# Tuning a nanobody against HapK

HapK is a REDY-like protein from Atribacterota, and the sequence here may be just one domain of it.

Target sequence: MKQMQVIINLFNLKPGADAEEFKKWSKKVDQRTAPSQKGVYSLKVVELKKNDKGVNYQFAEIIKVLSNEAWEEALKTDEMIEVVKQWGKWGDSSSLVSWYGDLF

Starting nanobody: QVQLQESGGGLVQAGGSLRLSCAVSGIDFSFSIFYWYRQAPGKQRELVAIIWRKGNTDYADSAKGRFTISRDNTKNTVYLQMDNLKPEDTAVYYCNAYDGEEAYWGQGTQVTVSS

Backbone model:
Amino acid sequence: MKQMQVIINLFNLKPGADAEEFKKWSKKVDQRTAPSQKGVYSLKVVELKKNDKGVNYQFAEIIKVLSNEAWEEALKTDEMIEVVKQWGKWGDSSSLVSWYGDLF
Amino acid sequence: QVQLQESGGGLVQAGGSLRLSCAVSGIDFSFSIFYWYRQAPGKQRELVAIIWRKGNTDYADSAKGRFTISRDNTKNTVYLQMDNLKPEDTAVYYCNAYDGEEAYWGQGTQVTVSS
């Protein structure tokens, strides 16, 4: 079976950012470009709904990759550098929390 | 409906070559990762080769230097060129795809390498 690691990113958008514009960009650009990189199986973004604990993030990004090393190499490509730059139009980088884990 | 149809298998003498094809329909070919697996009688299915979405490749140690996976996005077809075949390459070869949502398997094509 294929080896797989998972990266989970939680984040908010900047105050006043257009969430519908972000979602369209994410679907057409981020979710197509990241999986095109070697060692990246998929990138999906979830718009998070209200939870019962009052701690809210707007979005979760779930990235399935061959390894953390493969993801690090993907992020160094010119295409991904540009995608991360574009994400910064809407994304609040100070809110970003990342988790790395093994799919079992 | 998704279809992966392998062809090109057969009987070949040791040292010979075969080219397997996998015709693909019903999925986004250009956004799919493709694999060749093989299974010999009494053994577990094993990975032979991977071709990533942009055409980068990886190979099992047993295939390196002898086998070449390739893809043709205009024909929606994946290939496995197998050179310098050995009796231990005898197996059913399976095409496999991942489109970002689901995995799909072909029916397999038999490769038999006589000594």
């Amino acid at each position: 079976m294929k080896q797989m690691q998972v990266i989970i990113n939680l984040f908010n958008l900047k105050p006043g950012a257009d969430a519908e514009e972000f979602k369209k960009w994410s679907k057409k650009v981020d979710q197509r470009t990241a999986p095109s990189q070697k060692g990246v199986y998929s990138l999906k973004v979830v718009e998070l709904k209200k939870n019962d604990k009052g701690v809210n993030y707007q979005f979760a990004e779930i990235i399935k990759v061959l390894s953390n090393e493969a993801w690090e190499e993907a992020l160094k490509t010119d295409e991904m550098i540009e995608v991360v730059k574009q994400w910064g139009k809407w994304g609040d980088s100070s809110s970003l929390v990342s988790w790395y884990g093994d799919l079992f | 409906q998704v279809q992966l149809q392998e062809s090109g298998g057969g009987l070949v003498q040791a040292g010979g070559s075969l080219r397997l094809s996998c015709a693909v329909s019903g999925i986004d070919f250009s956004f799919s990762i493709f694999y060749w697996y093989r299974q010999a009688p009494g053994k577990q299915r094993e990975l032979v080769a991977i071709i990533w979405r942009k055409g980068n490749t990886d190979y099992a140690d047993s295939a390196k230097g002898r086998f070449t996976i390739s893809r043709d996005n205009t024909k929606n077809t994946v290939y496995l060129q197998m050179d310098n075949l050995k009796p231990e390459d005898t197996a059913v070869y399976y095409c496999n795809a991942y489109d970002g949502e689901e995995a799909y398997w072909g029916q397999g094509t038999q490769v038999t390498v006589s000594s």

The site is rich in positive charge. It takes in the target's helical Arg32, Pro35, Ser36 and Glu79, strand residues Tyr41 and Lys44, and loop residues including Lys2, Lys38 and Leu66.

Every structure and binding effect below is computed rather than measured. Each mutant is built on the best nanobody so far, called the template, and compared with it. Numbering is sequential along each chain, with no antibody scheme applied.

## 1. Is p.Trp52Gln with p.Asn56Glu likely to make the binder stickier?

No, likely much less sticky. In the template's CDR2, Trp52 lies against the target's Lys38, Gly39, Tyr41 and Leu66, while Asn56 touches Lys38. The mutant cannot be placed reliably, perhaps because glutamine cannot replace such a broad ring.

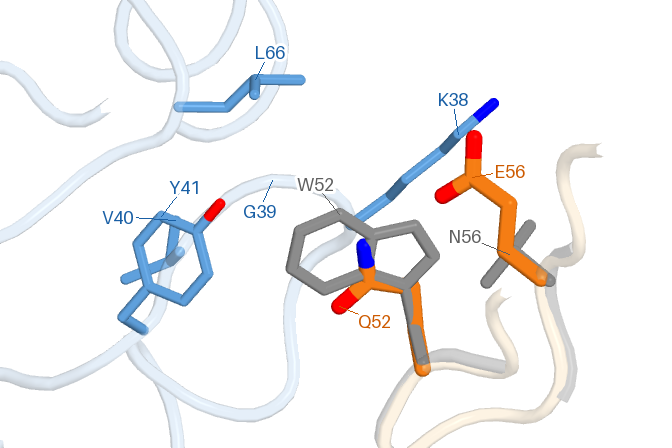
p.Trp52Gln and p.Asn56Glu overlaid on the template's pose near Lys38 and Tyr41, with old side chains gray, new ones orange and target residues blue. These views use one predicted model apiece and draw its polar contacts as dashes; the text follows the consensus of the predictions, so the two can differ.

## 2. Is p.Phe31Glu with p.Lys54Arg a predicted gain, loss or neutral change?

A large predicted loss. Phe31 in CDR1 rests on the target's Arg32 and Pro35, and Lys54 in CDR2 touches Ser36 and forms a salt bridge with Glu79. No dependable pose emerges. Arginine keeps the charge, so the missing aromatic ring is the likelier culprit.

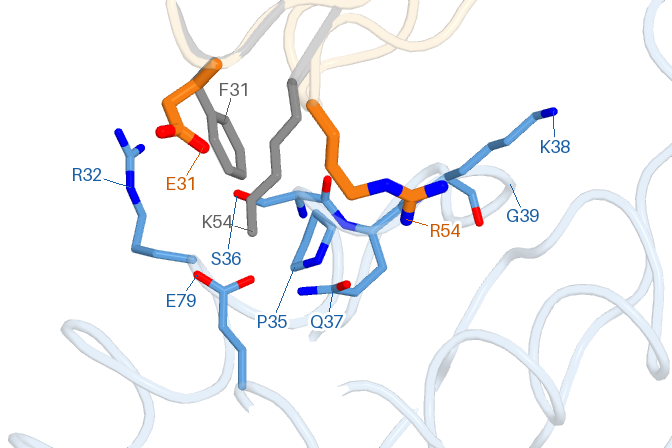
p.Phe31Glu and p.Lys54Arg overlaid on the template's pose near Arg32, Pro35 and Glu79.

## 3. With p.Gly100Leu and p.Glu101Ile, how would predicted affinity compare?

It would be far lower. In CDR3, Gly100 grazes the target's Tyr41, Ser42 and Lys44, and Glu101 pairs with Lys44. The mutant's position is uncertain, but isoleucine cannot make that salt bridge and leucine may crowd the surface.

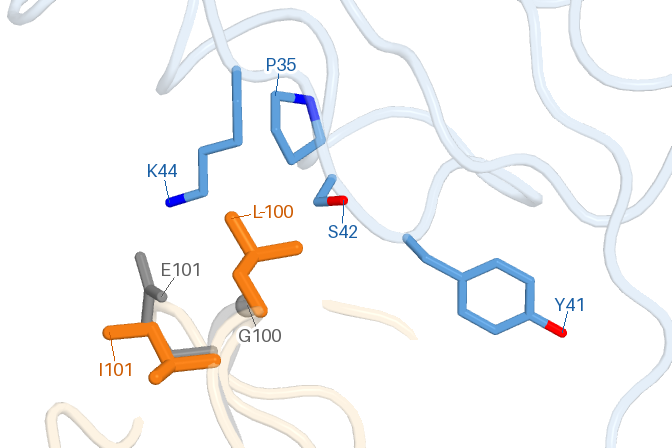
p.Gly100Leu and p.Glu101Ile overlaid on the template's pose near Tyr41 and Lys44.

## 4. True or false: p.Asp58Thr with p.Tyr98Ile strengthens modelled binding?

False; it is modelled as much weaker. The template's Asp58 in CDR2 pairs with the target's Lys38, and Tyr98 in CDR3 leans on Tyr41. A charge and a ring disappear together, and with no trustworthy pose the blame cannot be divided.

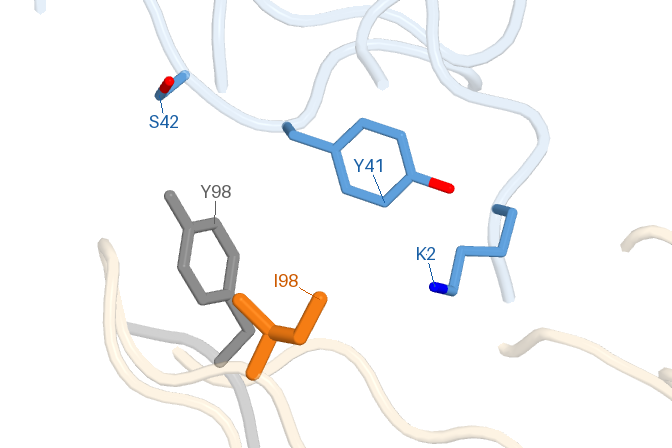
p.Tyr98Ile beside the target's Lys2, Tyr41 and Ser42.

## 5. Is predicted binding lower or higher after p.Asp28Phe and p.Asp58Thr?

Much lower. Two salt bridges go: Asp28 in CDR1 with the target's Arg32, and Asp58 with Lys38. Phe28 finds no stable contact, Thr58 only brushes Lys38 and Leu66, and the binder's Phe31 leaves Arg32 and Pro35. The binder's Tyr35 now touches Tyr41 and its Thr57 backbone hydrogen-bonds to Lys38, apparently without compensating.

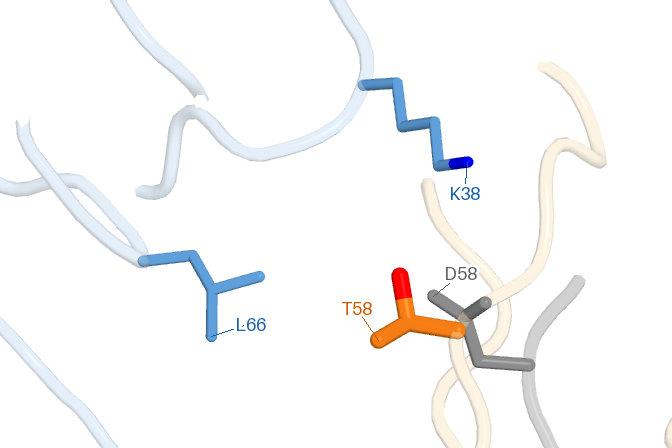
p.Asp58Thr beside the target's Lys38 and Leu66.

## 6. Is the p.Arg53Val, p.Gly100Leu mutant expected to bind more strongly than the template?

No, it is expected to be far weaker. Arg53 in CDR2 hydrogen-bonds to the target's backbone at Pro35, Val40 and Tyr41, and lies along Pro35 and Ser36. Valine's side chain cannot make such bonds, and no convincing pose is found. Leucine again replaces the lightly touching Gly100, so either mutation could be responsible.

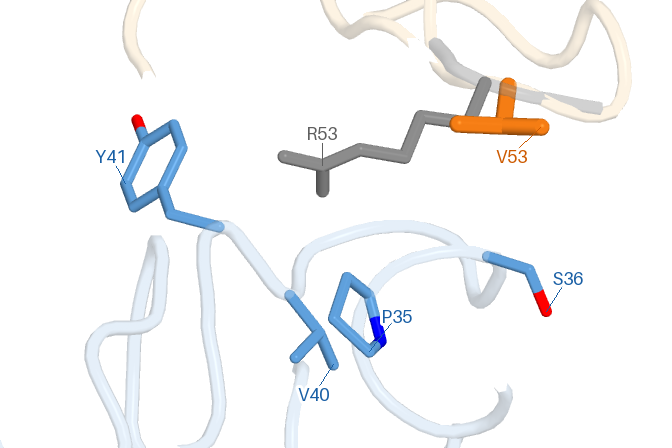
p.Arg53Val beside the target's Pro35, Ser36, Val40 and Tyr41.

## 7. Are p.Tyr35Trp and p.Trp52Leu likely to tighten the binder's grip?

No, they likely loosen it greatly. Tyr35 in CDR1 touches and hydrogen-bonds to the target's Lys2, and tryptophan swaps its hydroxyl for bulk. Leucine stays hydrophobic but may be too small for Trp52's patch. The mutant's pose is unresolved.

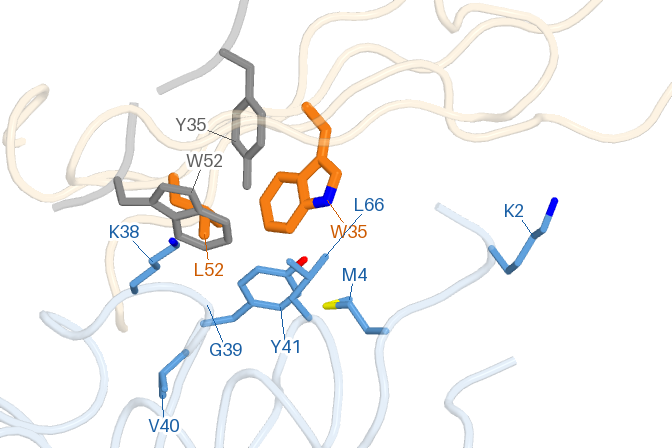
p.Tyr35Trp and p.Trp52Leu near the target's Lys2, Lys38, Tyr41 and Leu66.

## 8. Do p.Trp52Gln and p.Thr57Asp count as a computed gain, a loss or neither?

A heavy computed loss, again without a reliable pose. Thr57 in CDR2 only skims the target's Lys38, and an acid here does not rescue Gln52. The recurring loss of Trp52's broad contact looks like the common cause.

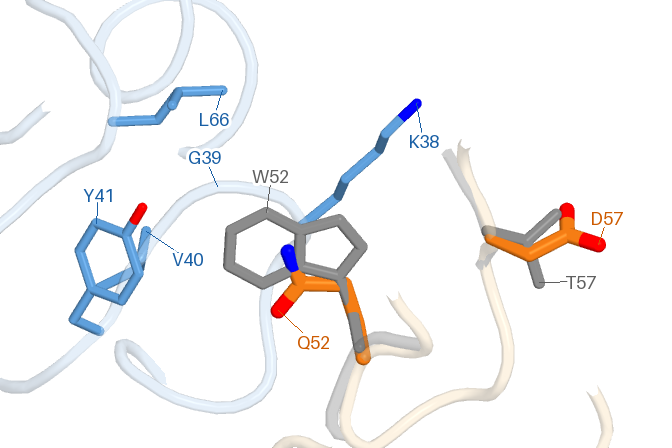
p.Trp52Gln and p.Thr57Asp overlaid on the template's pose near Lys38, Tyr41 and Leu66.

## 9. Imagine p.Asp28Phe alongside p.Phe31Gly: where would predicted affinity stand?

Far below the template's. CDR1 gives up its salt bridge to the target's Arg32 and its ring against Arg32 and Pro35. Neither new residue holds a contact, and the binder's Arg53 slips off Ser36. A ring at 28 seems no substitute for one at 31.

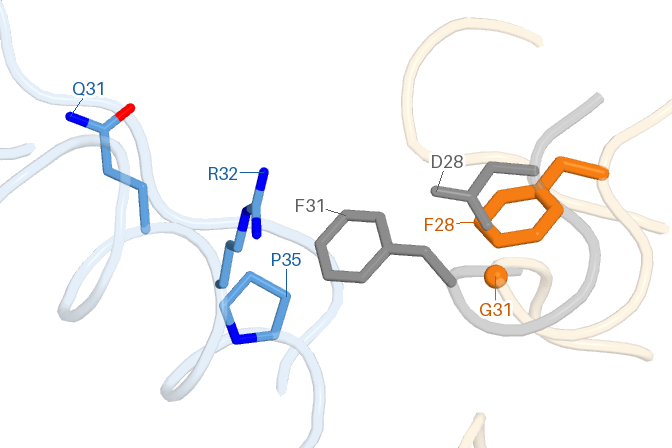
p.Asp28Phe and p.Phe31Gly near the target's Gln31, Arg32 and Pro35.

## 10. Is it true that p.Arg53Lys with p.Gly100Phe improves predicted binding?

No; predicted binding falls sharply, and the pose is uncertain. Lysine keeps Arg53's charge but lacks the forked tip suited to bonding with several target backbone oxygens. Phenylalanine adds bulk where Gly100 grazed the target. Either could explain the fall.

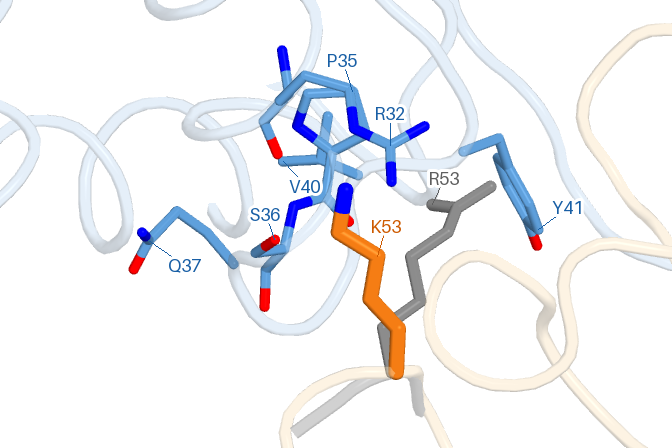
p.Arg53Lys overlaid on the template's pose near Pro35, Val40 and Tyr41.

## 11. Do p.Asn56Asp and p.Glu101Asp lower or raise modelled binding?

They raise it, and this mutant becomes the template. Asp56 touches the target's Lys38 as asparagine did, and Asp101 keeps the salt bridge to Lys44. These unchanged contacts do not explain the gain, though extra negative charge near Lys38 may help.

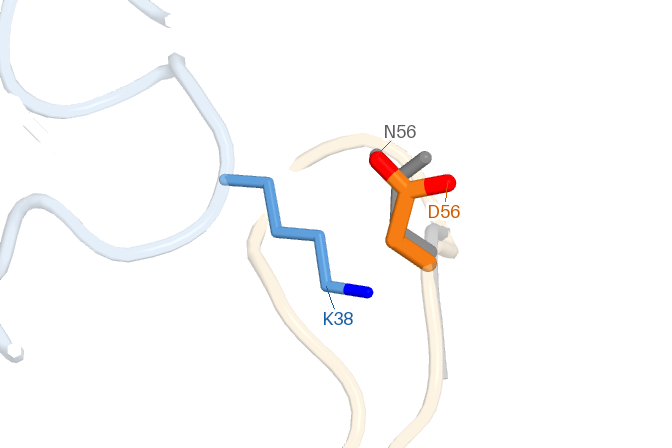
p.Asn56Asp beside the target's Lys38.

## 12. Should the p.Trp52Asn, p.Asp56Trp mutant bind more strongly than the template?

No, it is predicted to be much weaker. The nanobody adopts a different pose. Trp56, whose predecessor touched the target's Lys38, covers Lys38, Gly39 and Tyr41, while Asn52 touches Ser36 and hydrogen-bonds to its backbone. Tryptophan reaches much of Trp52's old patch, but apparently cannot do the same job from here.

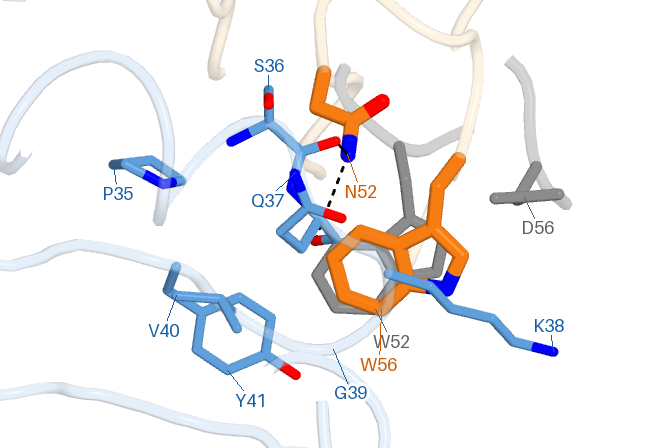
p.Trp52Asn and p.Asp56Trp near the target's Ser36, Lys38 and Tyr41.

## 13. Is p.Tyr98Asp with p.Asp101Glu likely to make the binder stickier?

No, likely about the same, so the template stays. Position 98 leaves the target's Tyr41 and just brushes Lys2, which the binder's Tyr35 now rests against. Glu101 still pairs with Lys44. Tyr98's ring seems dispensable here, unless the changes offset each other.

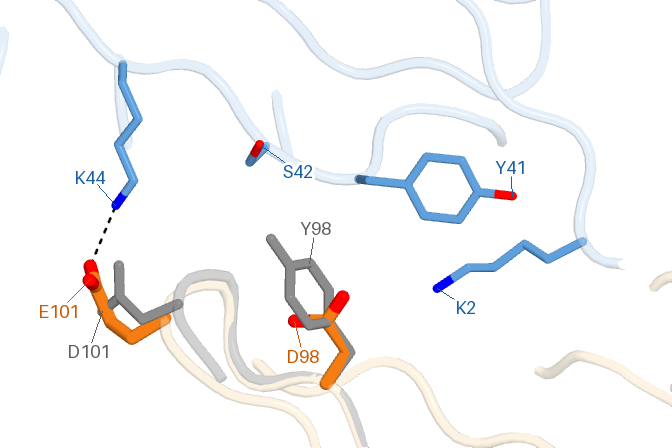
p.Tyr98Asp and p.Asp101Glu near the target's Lys2, Tyr41 and Lys44.

## 14. Gain, loss or neutral: what is predicted for p.Asp28Glu with p.Glu102Asp?

A gain, and both mutations are carried forward. Glu28 keeps the salt bridge to the target's Arg32, while CDR3 position 102 has no lasting contact before or after. Glutamate's longer reach may suit the bridge, but the contacts do not settle it.

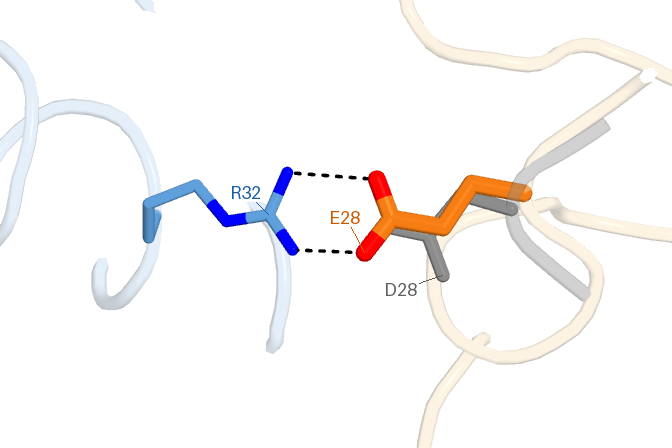
p.Asp28Glu beside the target's Arg32.

## 15. How would computed affinity compare after p.Glu28Asp and p.Ile33Met?

It would be lower. Asp28 still pairs with the target's Arg32, and Met33 in CDR1 touches Tyr41 as isoleucine did. The result fits a preference for glutamate at 28, though methionine's greater flexibility could equally be the cost.

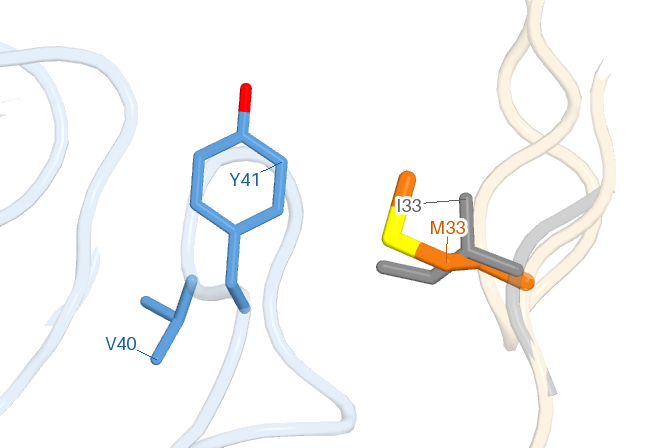
p.Ile33Met beside the target's Val40 and Tyr41.

## 16. True or false: p.Ser32Thr with p.Ala103Glu strengthens predicted binding?

True, and both mutations join the template. CDR1 position 32 stays out of steady contact. In CDR3, Ala103 had no steady partner either, but Glu103 lies against the target's Lys2 and forms a salt bridge with it. The binder's Asn96 gains a hydrogen bond to Lys2 and Tyr98 adds contacts with Lys2 and Met4, while Leu47 and Ile50 leave the target's Met1. The new cluster around Lys2 plausibly drives the gain.

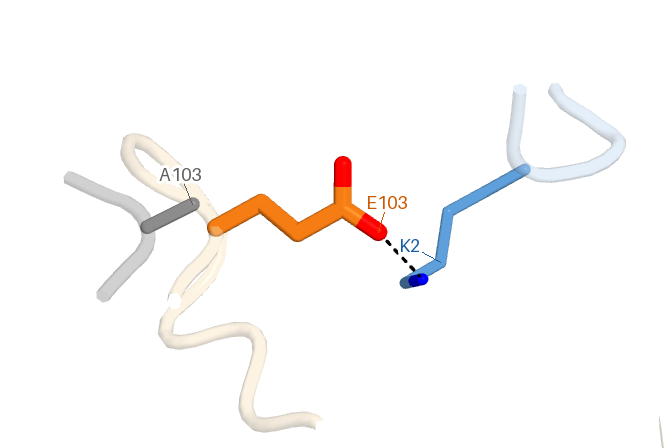
p.Ala103Glu beside the target's Lys2.

## 17. Is expected binding lower or higher after p.Tyr35Ser and p.Glu103Asp?

Lower. Asp103 keeps the salt bridge to the target's Lys2 but no longer lies along it, and Ser35 loses tyrosine's contact with the same lysine. Hydrogen bonds to Lys2 from the binder's Tyr37 and Asn96 vanish too. Charge pairing alone seems less effective than enclosing the side chain.

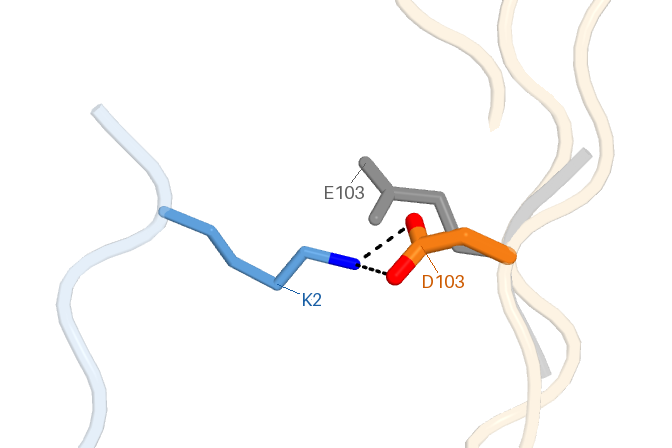
p.Glu103Asp beside the target's Lys2.

## The best design

Mutant 16 is the best overall, with a confidently modelled interface and far better predicted binding than the start. It carries p.Asp28Glu, p.Ser32Thr, p.Asn56Asp, p.Glu101Asp, p.Glu102Asp and p.Ala103Glu.

Final nanobody: QVQLQESGGGLVQAGGSLRLSCAVSGIEFSFTIFYWYRQAPGKQRELVAIIWRKGDTDYADSAKGRFTISRDNTKNTVYLQMDNLKPEDTAVYYCNAYDGDDEYWGQGTQVTVSS

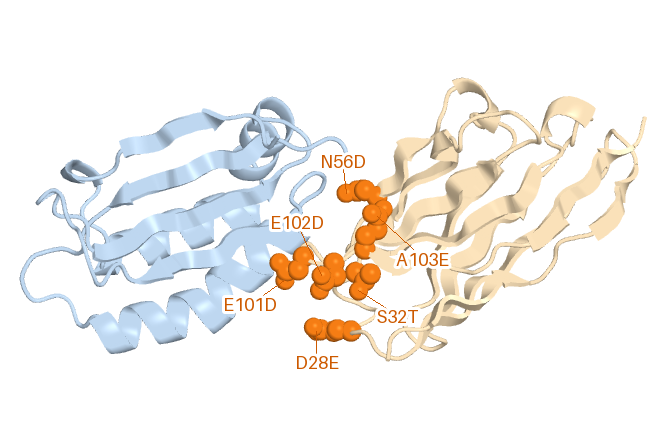
The final complex, with the target pale blue, the binder pale orange and side chains that differ from the start as orange spheres.

## What HapK wants from a binder

Mutations come in pairs throughout, so single-position preferences are inferences. The predictions favor a core of three large binder residues: Trp52 across the target's Lys38, Gly39, Tyr41 and Leu66, Arg53 bonding to the backbone at Pro35, Val40 and Tyr41, and Phe31 on Arg32 and Pro35. Ile33 adds hydrophobic contact with Tyr41.

Around that core, they favor acids facing the target's positive charges: Glu28 for Arg32, Asp56 and Asp58 for Lys38, either acid at 101 for Lys44, and Glu103 for Lys2. The binder's Tyr35, Tyr37, Asn96 and Tyr98 help enclose Lys2, and Lys54 meets the target's Glu79.

The predictions argue against replacing the core residues, trading salt-bridging acids for uncharged side chains, or shrinking the residues around Lys2. Bulk at Gly100 is also suspect, though it never appears without another potentially damaging mutation.